Interviewer: The target is a DUF982 domain-containing protein from Brucellaceae, possibly a single domain of it: MQRYRFDQKTIVVQAIVEMIKRGVPASEMDIYLSRMGPVDLDMLQQCMDEVYAYIAQEEEREQELYQDRAVA

The starting antibody Fv is: VH: QVQLVQSGAEVKKPGSSVKVSCKASGYTNRLAIIEWVRQAPGQGLEWMGIIIPFLGYIDYNQRFKGRVTITADESTSTAYMELSSLRSEDTAVYYCAREGLRNAYESALWGQGTLVTVSS VL: DIVMTQTPLSLSVTPGQPASISCRSSQSLLYLDVQDVLHWYLQKPGQSPQLLIYEASNRLSGVPDRFSGSGSGTDFTLKISRVEAEDVGVYYCMQDLNFKRTFGQGTKLEIK

This is the structural model for those sequences.
Amino acid sequence: MQRYRFDQKTIVVQAIVEMIKRGVPASEMDIYLSRMGPVDLDMLQQCMDEVYAYIAQEEEREQELYQDRAVA
Amino acid sequence: QVQLVQSGAEVKKPGSSVKVSCKASGYTNRLAIIEWVRQAPGQGLEWMGIIIPFLGYIDYNQRFKGRVTITADESTSTAYMELSSLRSEDTAVYYCAREGLRNAYESALWGQGTLVTVSS
Amino acid sequence: DIVMTQTPLSLSVTPGQPASISCRSSQSLLYLDVQDVLHWYLQKPGQSPQLLIYEASNRLSGVPDRFSGSGSGTDFTLKISRVEAEDVGVYYCMQDLNFKRTFGQGTKLEIK
């Protein structure tokens, strides 16, 4: 029985963040969500792009801070 | 090292409001996921709400409906929790807690707690 | 709201003896067929809570291996194989399904 509808940005981003915390690969998110209920695949991809862009920027900033600390 | 530093203890009168701050400091990410949890004297932990600033996401425990406001300022790496219409049963230690997005559990942090005493 | 029920609420243990704490949820905590989103915290006297076990059975780095978590769905257990004096405090289970968190009532562990 389907328990979710993934057609609102807030719900989709929550699901992405929770799947990231639990180690679900990005390549499998659409399949996992589709098993749980209807998925707006375009919205899913757009939200994944936003979330992963944020994560990538934070990882780059962390490396810069680490390198600056090591130099100083 | 990363740590969460909360504002100091407060004594408040019933009917007033309190705003507790929680500042992330250190060499890593500022805010990712911030939660607020309180603990009345001799009682268990009670979840108050959550904010994920870069997503614009906020949610609250319905028990506090209309009385709690959680905000964040990413530029200062500080989250805030404001509780209005204070009652004596709101006397508690208020904690903030932080989780990262990718290494959430290994990067989890708790603030030192802020005692809020509500007395007439 | 998902209700988390802990048993026992209080436990008095002779040093070196095992301890076991049960946590039951009002609904399954298996999220998206991936993991049970059940976590265990310890709050030592005078301290903030600290995470011990995440996702039912994963020990956080630095947590002694005498702590172990098990269970799935709605029933979860925290075990301490040999209780030490430093293990004193209140243990809480917590679920974080759908960004709505709830804690169990807590189990106070004391040394006999």
């Amino acid at each position: 029985m389907q328990r979710y509808r993934f057609d609102q940005k807030t719900i989709v981003v929550q699901a992405i963040v929770e799947m990231i915390k639990r180690g679900v690969p990005a390549s499998e998110m659409d399949i996992y969500l589709s098993r749980m209920g209807p998925v707006d695949l375009d919205m899913l991809q757009q939200c994944m792009d936003e979330v992963y862009a944020y994560i990538a920027q934070e990882e780059e900033r962390e490396q810069e801070l680490y390198q600056d600390r090591a130099v100083a | 090292q990363v740590q969460l530093v909360q504002s100091g203890a407060e004594v408040k009168k019933p009917g007033s409001s309190v705003k507790v701050s929680c500042k992330a400091s250190g060499y890593t990410n500022r805010l990712a996921i911030i939660e607020w949890v309180r603990q009345a004297p001799g009682q268990g932990l009670e979840w108050m709400g959550i904010i994920i600033p870069f997503l614009g996401y906020i949610d609250y425990n319905q028990r506090f409906k209309g009385r709690v406001t959680i905000t964040a300022d990413e530029s200062t790496s500080t989250a805030y929790m404001e509780l209005s219409s204070l009652r004596s049963e709101d006397t508690a230690v208020y904690y903030c807690a932080r989780e990262g997005l990718r290494n959430a559990y290994e990067s989890a942090l708790w603030g030192q707690g802020t005692l809020v005493t509500v007395s007439s | 709201d998902i209700v988390m029920t802990q048993t026992p609420l209080s436990l008095s243990v002779t040093p070196g003896q095992p301890a076991s704490i049960s946590c039951r949820s009002s609904q399954s905590l298996l999220y998206l067929d991936v993991q049970d989103v059940l976590h265990w915290y310890l709050q030592k006297p005078g301290q903030s809570p600290q995470l011990l076990i995440y996702e039912a059975s994963n020990r956080l780095s630095g947590v002694p291996d005498r702590f172990s978590g098990s269970g799935s769905g709605t029933d979860f257990t925290l075990k301490i194989s040999r209780v030490e004096a430093e293990d004193v405090g209140v243990y809480y289970c917590m679920q974080d399904l759908n960004f709505k968190r709830t804690f169990g009532q807590g189990t106070k562990l004391e040394i006999k």

Designer: Every structure and binding effect discussed here is a computed prediction, not a laboratory measurement.

Interviewer: Numbering each chain sequentially, take heavy F54->I in CDR-H2 and heavy Y105->W in CDR-H3. The phenylalanine rests against target Y54, and the tyrosine grazes target K21 and R22. Does this variant weaken or strengthen the association?

Designer: It is predicted to weaken it, so the starting design remains the parent. The variant has no reliable modelled position on the target, so contacts cannot explain the loss or separate the two substitutions.

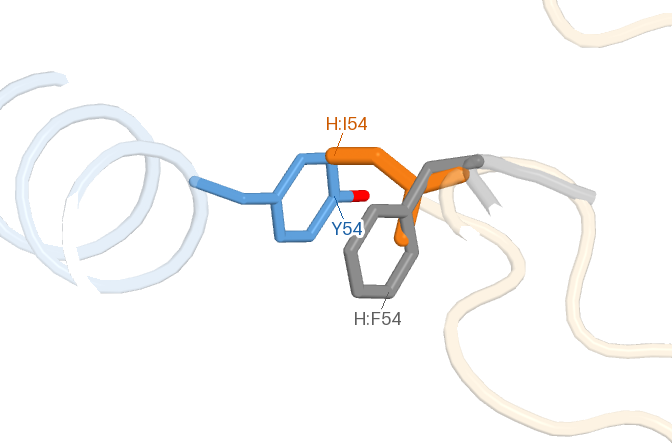
Heavy F54->I near target Y54, overlaid on the parent's pose, with the old side chain gray, the new one orange and the target blue. Each close-up shows one of several predicted models, with close polar atoms joined by dashes; the text goes by what most predictions agree on, which may be fewer bonds.

Interviewer: Heavy L31, in CDR-H1, has no consistent contact with the target. How does heavy L31->A compare with the parent in affinity?

Designer: It outperforms the parent in the predictions and takes its place. Alanine lightly touches target Y54 and E58. Heavy F54 gains contact with target V17, while heavy L101 loses target Y54. Perhaps the leucine's bulk hinders the loop from settling against the helix.

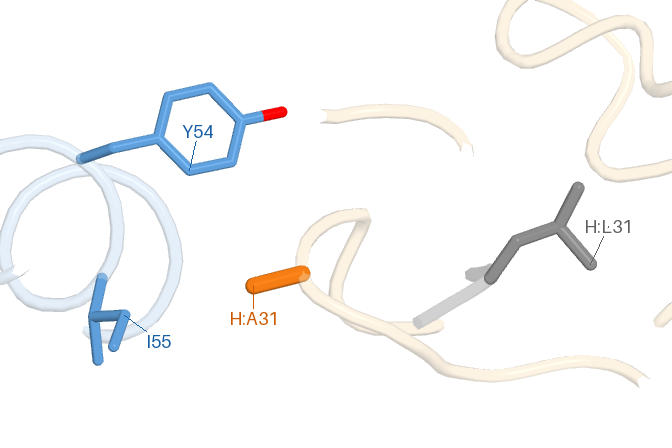
Heavy L31->A beside target Y54 and I55, with the old binder overlaid on the new pose.

Interviewer: Heavy N29 in CDR-H1 has no stable partner, and heavy L55 in CDR-H2 lies against target Q14 and V17. Do N29->S and L55->A together tend to improve or spoil binding?

Designer: They improve predicted binding, and both carry forward. Heavy S29 makes a backbone hydrogen bond to target E62, while the alanine just brushes target V13 and V17. Heavy T28 and R30 gain contacts with target R61, though heavy Y27 loses target E62. CDR-H1 may be better seated, but neither substitution can take the credit alone.

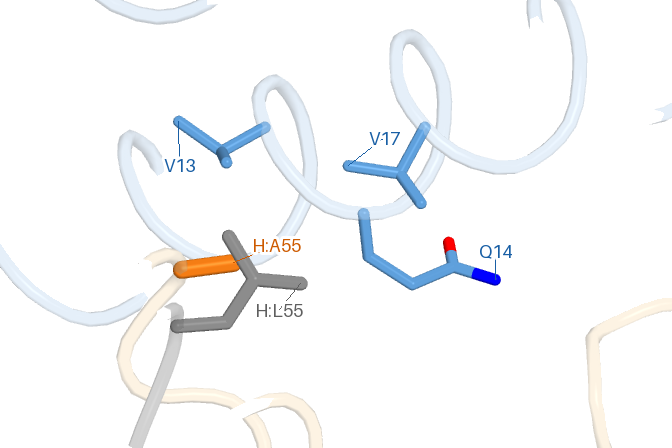
Heavy L55->A with target V13, Q14 and V17.

Interviewer: Heavy R30 has a backbone hydrogen bond to target E58 and leans on target E58 and R61. Heavy I52, in CDR-H2, skims target V17. Any binding benefit from R30->K with I52->F?

Designer: None, the pair is a predicted liability. Lysine keeps only the backbone bond, and phenylalanine presses against target V13 and V17. Hydrogen bonds from heavy Y105 to target R22 and from light N98 to target E18 disappear, so the added hydrophobic contact may come at the expense of the fit elsewhere.

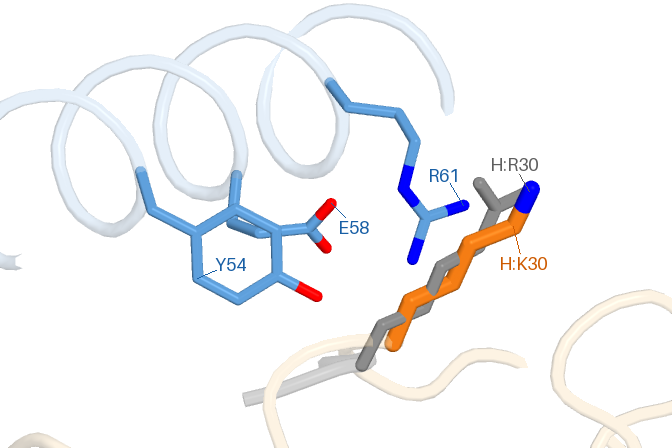
Heavy R30->K with target Y54, E58 and R61.

Interviewer: Now heavy R30->Y replaces that same arginine, alongside heavy A104->Q in CDR-H3, where alanine sits against target K21. Does this variant bind less well than the parent?

Designer: Yes, less well, as modelled. Glutamine keeps the contact with target K21 and hydrogen-bonds to its backbone, but tyrosine hardly reaches target E58. Heavy T28 loses its bond to target R61, and heavy Y105 comes off target K21. Those losses plausibly outweigh the new bond.

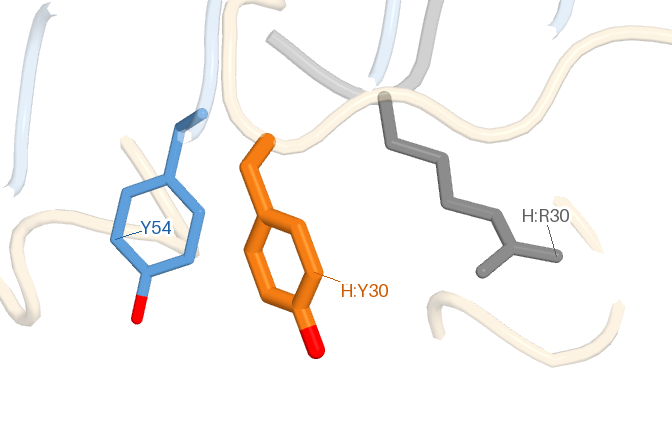
Heavy R30->Y near target Y54, with the old binder overlaid on the new pose.

Interviewer: Light Y31, in CDR-L1, covers target E18, M19 and R22. Light N98, in CDR-L3, makes a backbone hydrogen bond to target E18. Do light Y31->K and N98->I weaken or strengthen the association?

Designer: They weaken it greatly in the prediction. Lysine forms a salt bridge with target E18 but leaves target M19 and R22, and isoleucine's backbone bond goes to target Q14. Light D96 also ends up near target E18, another acid. A salt bridge seems poor compensation for the ring's broad contact, though either substitution could contribute.

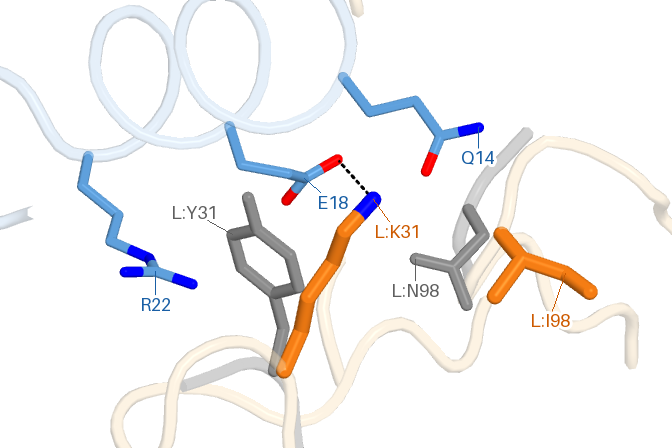
Light Y31->K and N98->I with target Q14, E18 and R22, the old binder overlaid on the new pose.

Interviewer: In the parent, heavy Y105 lies along target K21 and hydrogen-bonds to target R22. How does heavy Y105->Q compare in affinity?

Designer: Its predicted affinity matches the parent's closely, so tyrosine stays. Glutamine only grazes target K21, but heavy I33 now meets that lysine and light Q35 engages target R22. Other residues appear able to compensate.

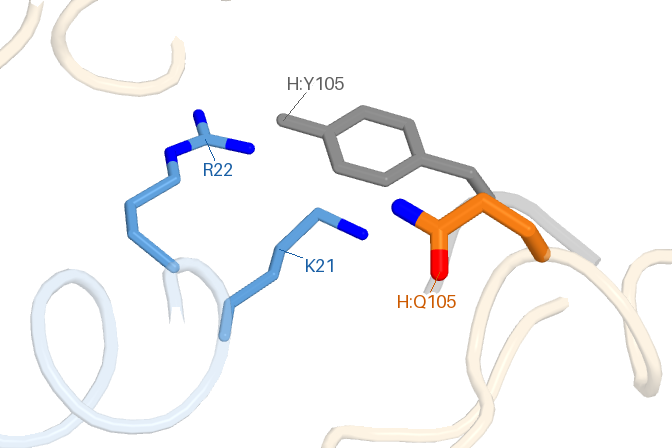
Heavy Y105->Q with target K21 and R22.

Interviewer: Heavy S29 has that backbone bond to target E62. Does heavy S29->D tend to improve or spoil binding?

Designer: It seems to do neither in the predictions, and serine is kept. Aspartate finds no lasting partner, and heavy R30 loses its backbone bond to target E58. New contacts from heavy F54 and A55 to target V51 and V13, respectively, may offset that.

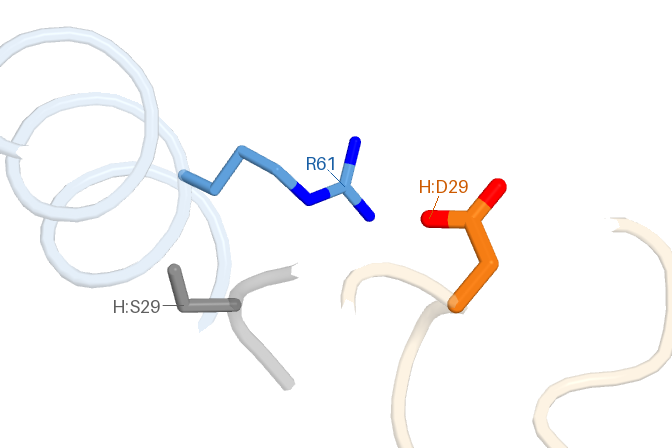
Heavy S29->D near target R61, with the old binder overlaid on the new pose.

Interviewer: Heavy G56, in CDR-H2, makes no regular contact with the target. Any binding benefit from G56->Y?

Designer: No predicted benefit, no harm, and glycine stays. The tyrosine doesn't engage the target either, which probably explains why its size matters so little.

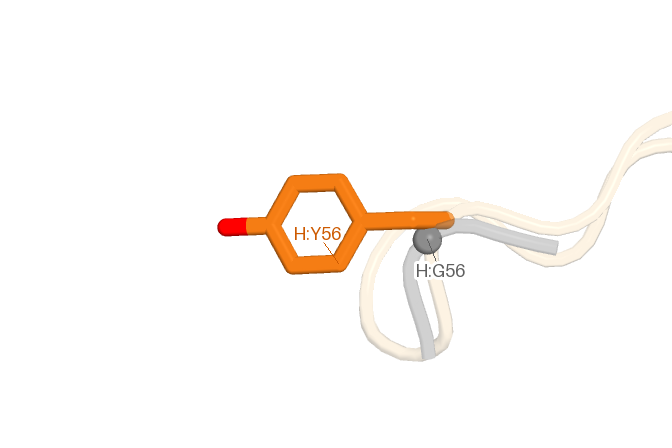
Heavy G56->Y, with no target residue near enough to show.

Interviewer: Heavy L101, in CDR-H3, meets target V17 and I20, while light Q35, in CDR-L1, brushes target R22. Does the variant with heavy L101->V and light Q35->V bind less well than the parent?

Designer: No, it is predicted to bind better, and it becomes the parent. Heavy V101 keeps both contacts and adds target I55, whereas light V35 still only brushes target R22. Heavy R30 gains a salt bridge with target E58, and heavy Y27 regains target E62. The compact valine may fit that hydrophobic patch better, but its effect isn't isolated.

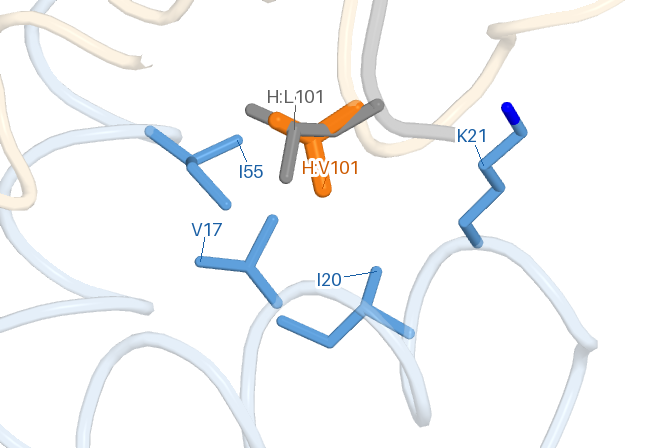
Heavy L101->V among target V17, I20, K21 and I55.

Interviewer: Heavy Y57, in CDR-H2, rests on target Q14, and heavy Y105 still holds target K21 and R22. Do Y57->S and Y105->V weaken or strengthen the association?

Designer: They weaken the modelled association severely. Serine touches target T10 and hydrogen-bonds to target Q14, but valine has no dependable contact, and the binder shifts on the target. Since glutamine is tolerated at heavy 105, I suspect either the loss of heavy Y57 or a particular difficulty with valine, possibly both.

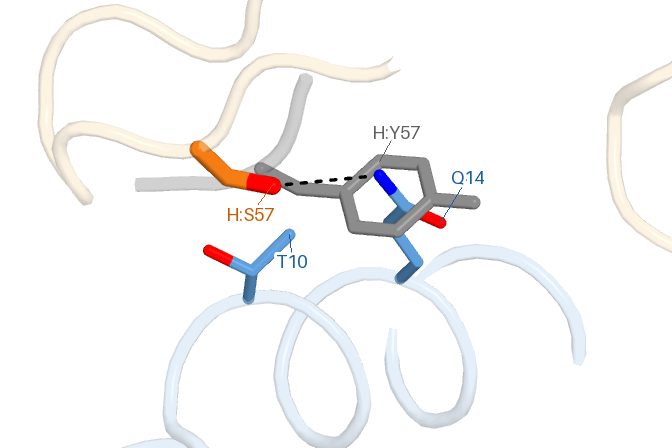
Heavy Y57->S with target T10 and Q14, the old binder overlaid on the new pose.

Interviewer: Heavy I52 still only skims target V17. How does I52->Y alone compare with the parent in affinity?

Designer: It falls short in the prediction. Tyrosine contacts target Q14 and V17 and hydrogen-bonds to target E18. However, light N98 loses its bond to that glutamate, light F99 loses target V17, and light V34 loses target V24. As with phenylalanine, a ring here appears to disturb the light chain's contacts.

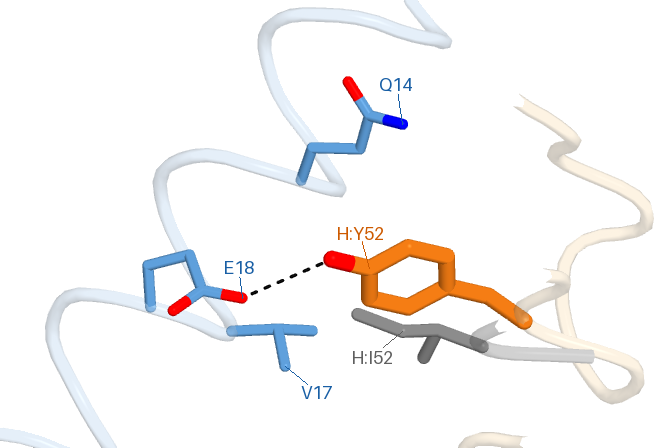
Heavy I52->Y with target Q14, V17 and E18.

Interviewer: Heavy A31 and F54 both touch target Y54, and the phenylalanine also meets target V17. Do A31->H and F54->W tend to improve or spoil binding?

Designer: They are expected to spoil it. Both keep those contacts, with histidine adding target I55 and tryptophan adding target V51, while heavy Y27 trades target E62 for target R69. The contacts don't readily explain the result, though crowding is possible.

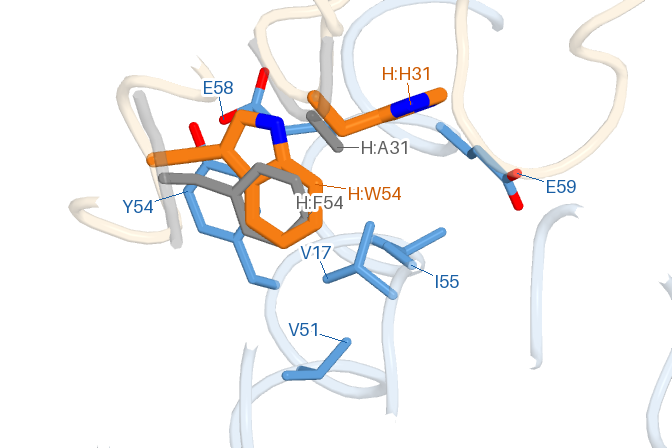
Heavy F54->W and A31->H with target V17, V51, Y54, I55, E58 and E59.

Interviewer: Heavy Y27, in CDR-H1, spans target R61, E62 and L65, hydrogen-bonding to the arginine. Heavy R102, in CDR-H3, forms a salt bridge with target E59. Any binding benefit from Y27->D with R102->Y?

Designer: None, they are a computed liability. Aspartate keeps target L65 and pairs with target R69, while the new tyrosine lies against target I20, Y52, I55 and E59. Those gains apparently cannot replace the original ring contacts and salt bridge.

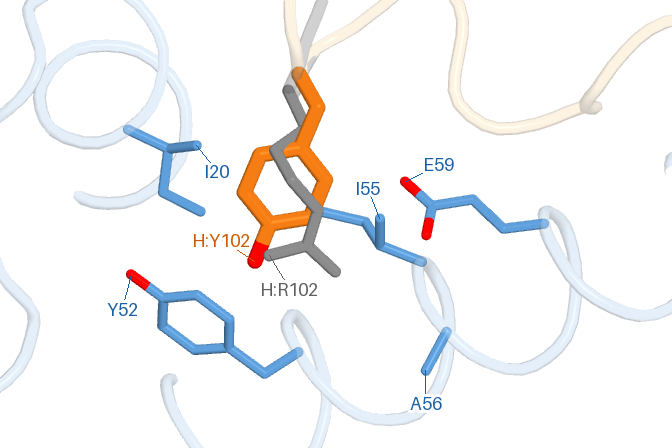
Heavy R102->Y with target I20, Y52, I55, A56 and E59.

Interviewer: Heavy Y27->G removes that same ring, and light Y31->N replaces the one covering target E18, M19 and R22. Does this variant bind less well than the parent?

Designer: Yes, less well by prediction. Glycine scarcely reaches target E62 and L65, and asparagine offers only a hydrogen bond to target R22. Light L32 and V34 also lose target M36 and V24, respectively. Lost aromatic surface is a likely cause, on either chain or both.

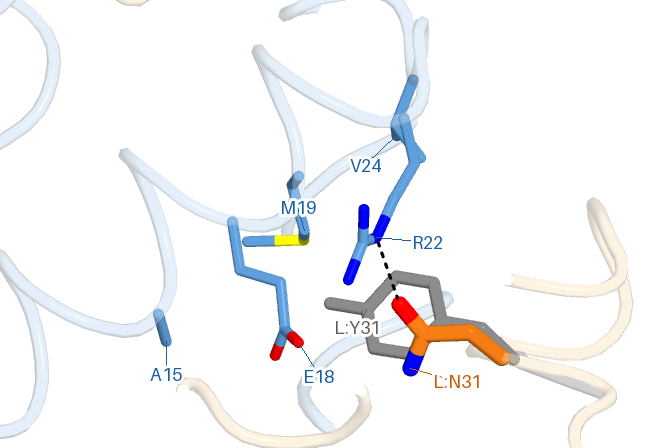
Light Y31->N with target A15, E18, M19, R22 and V24.

Interviewer: Light F99, in CDR-L3, sits against target Q14, V17 and E18, and heavy A31 against target Y54. Do light F99->Y and heavy A31->H weaken or strengthen the association?

Designer: They weaken it in the model, so the parent stands. Tyrosine retains only target Q14, histidine just grazes target Y54, and heavy R30 and Y105 lose hydrogen bonds. The added hydroxyl may suit this site poorly, but the histidine also appears in another losing variant and could be responsible.

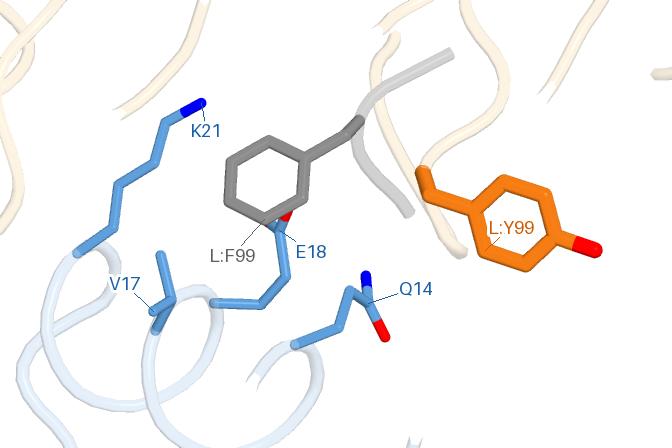
Light F99->Y with target Q14, V17, E18 and K21.

Interviewer: Which design comes out best overall?

Designer: The one carrying heavy N29->S, L31->A, L55->A and L101->V with light Q35->V, which is predicted to bind far better than the start: VH: QVQLVQSGAEVKKPGSSVKVSCKASGYTSRAAIIEWVRQAPGQGLEWMGIIIPFAGYIDYNQRFKGRVTITADESTSTAYMELSSLRSEDTAVYYCAREGVRNAYESALWGQGTLVTVSS VL: DIVMTQTPLSLSVTPGQPASISCRSSQSLLYLDVVDVLHWYLQKPGQSPQLLIYEASNRLSGVPDRFSGSGSGTDFTLKISRVEAEDVGVYYCMQDLNFKRTFGQGTKLEIK

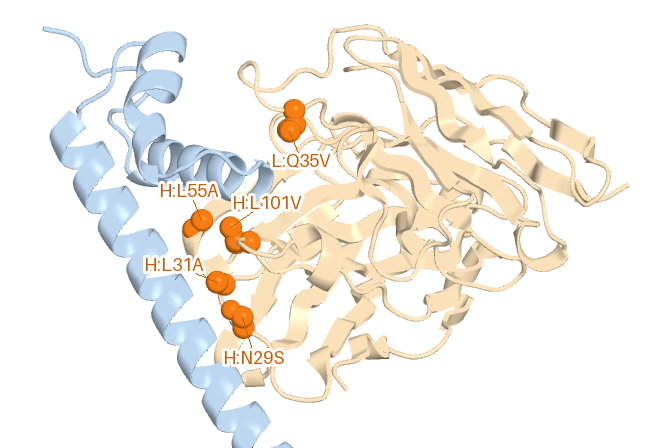
The final complex, with the target pale blue, the binder pale orange and side chains that differ from the start as orange spheres.

Interviewer: What does this target want from a binder?

Designer: The predictions favor compact side chains against its helices: alanine at heavy 31 by target Y54 and, on evidence from paired substitutions, serine at heavy 29, alanine at heavy 55 and valine at heavy 101, which meets target V17, I20 and I55.

They also favor keeping the existing aromatics, again judging from pairs. Heavy Y27 covers target R61, E62 and L65, heavy F54 bridges target V17 and Y54, and heavy Y57 with light Y31 and F99 lines the target helix from Q14 to R22. Complementary charges complete the modelled interface, with heavy R30 and R102 facing target E58 and E59. Heavy E99 pairs with target K21, and light D96 with target K21 and R22, though no variant probes those acids.

Heavy 56 tolerates tyrosine, heavy 29 aspartate and heavy 105 glutamine, without predicted gain. The predictions disfavor rings at heavy 52, bulk at heavy 31, and substitutions that gain a local contact while costing neighboring loops theirs.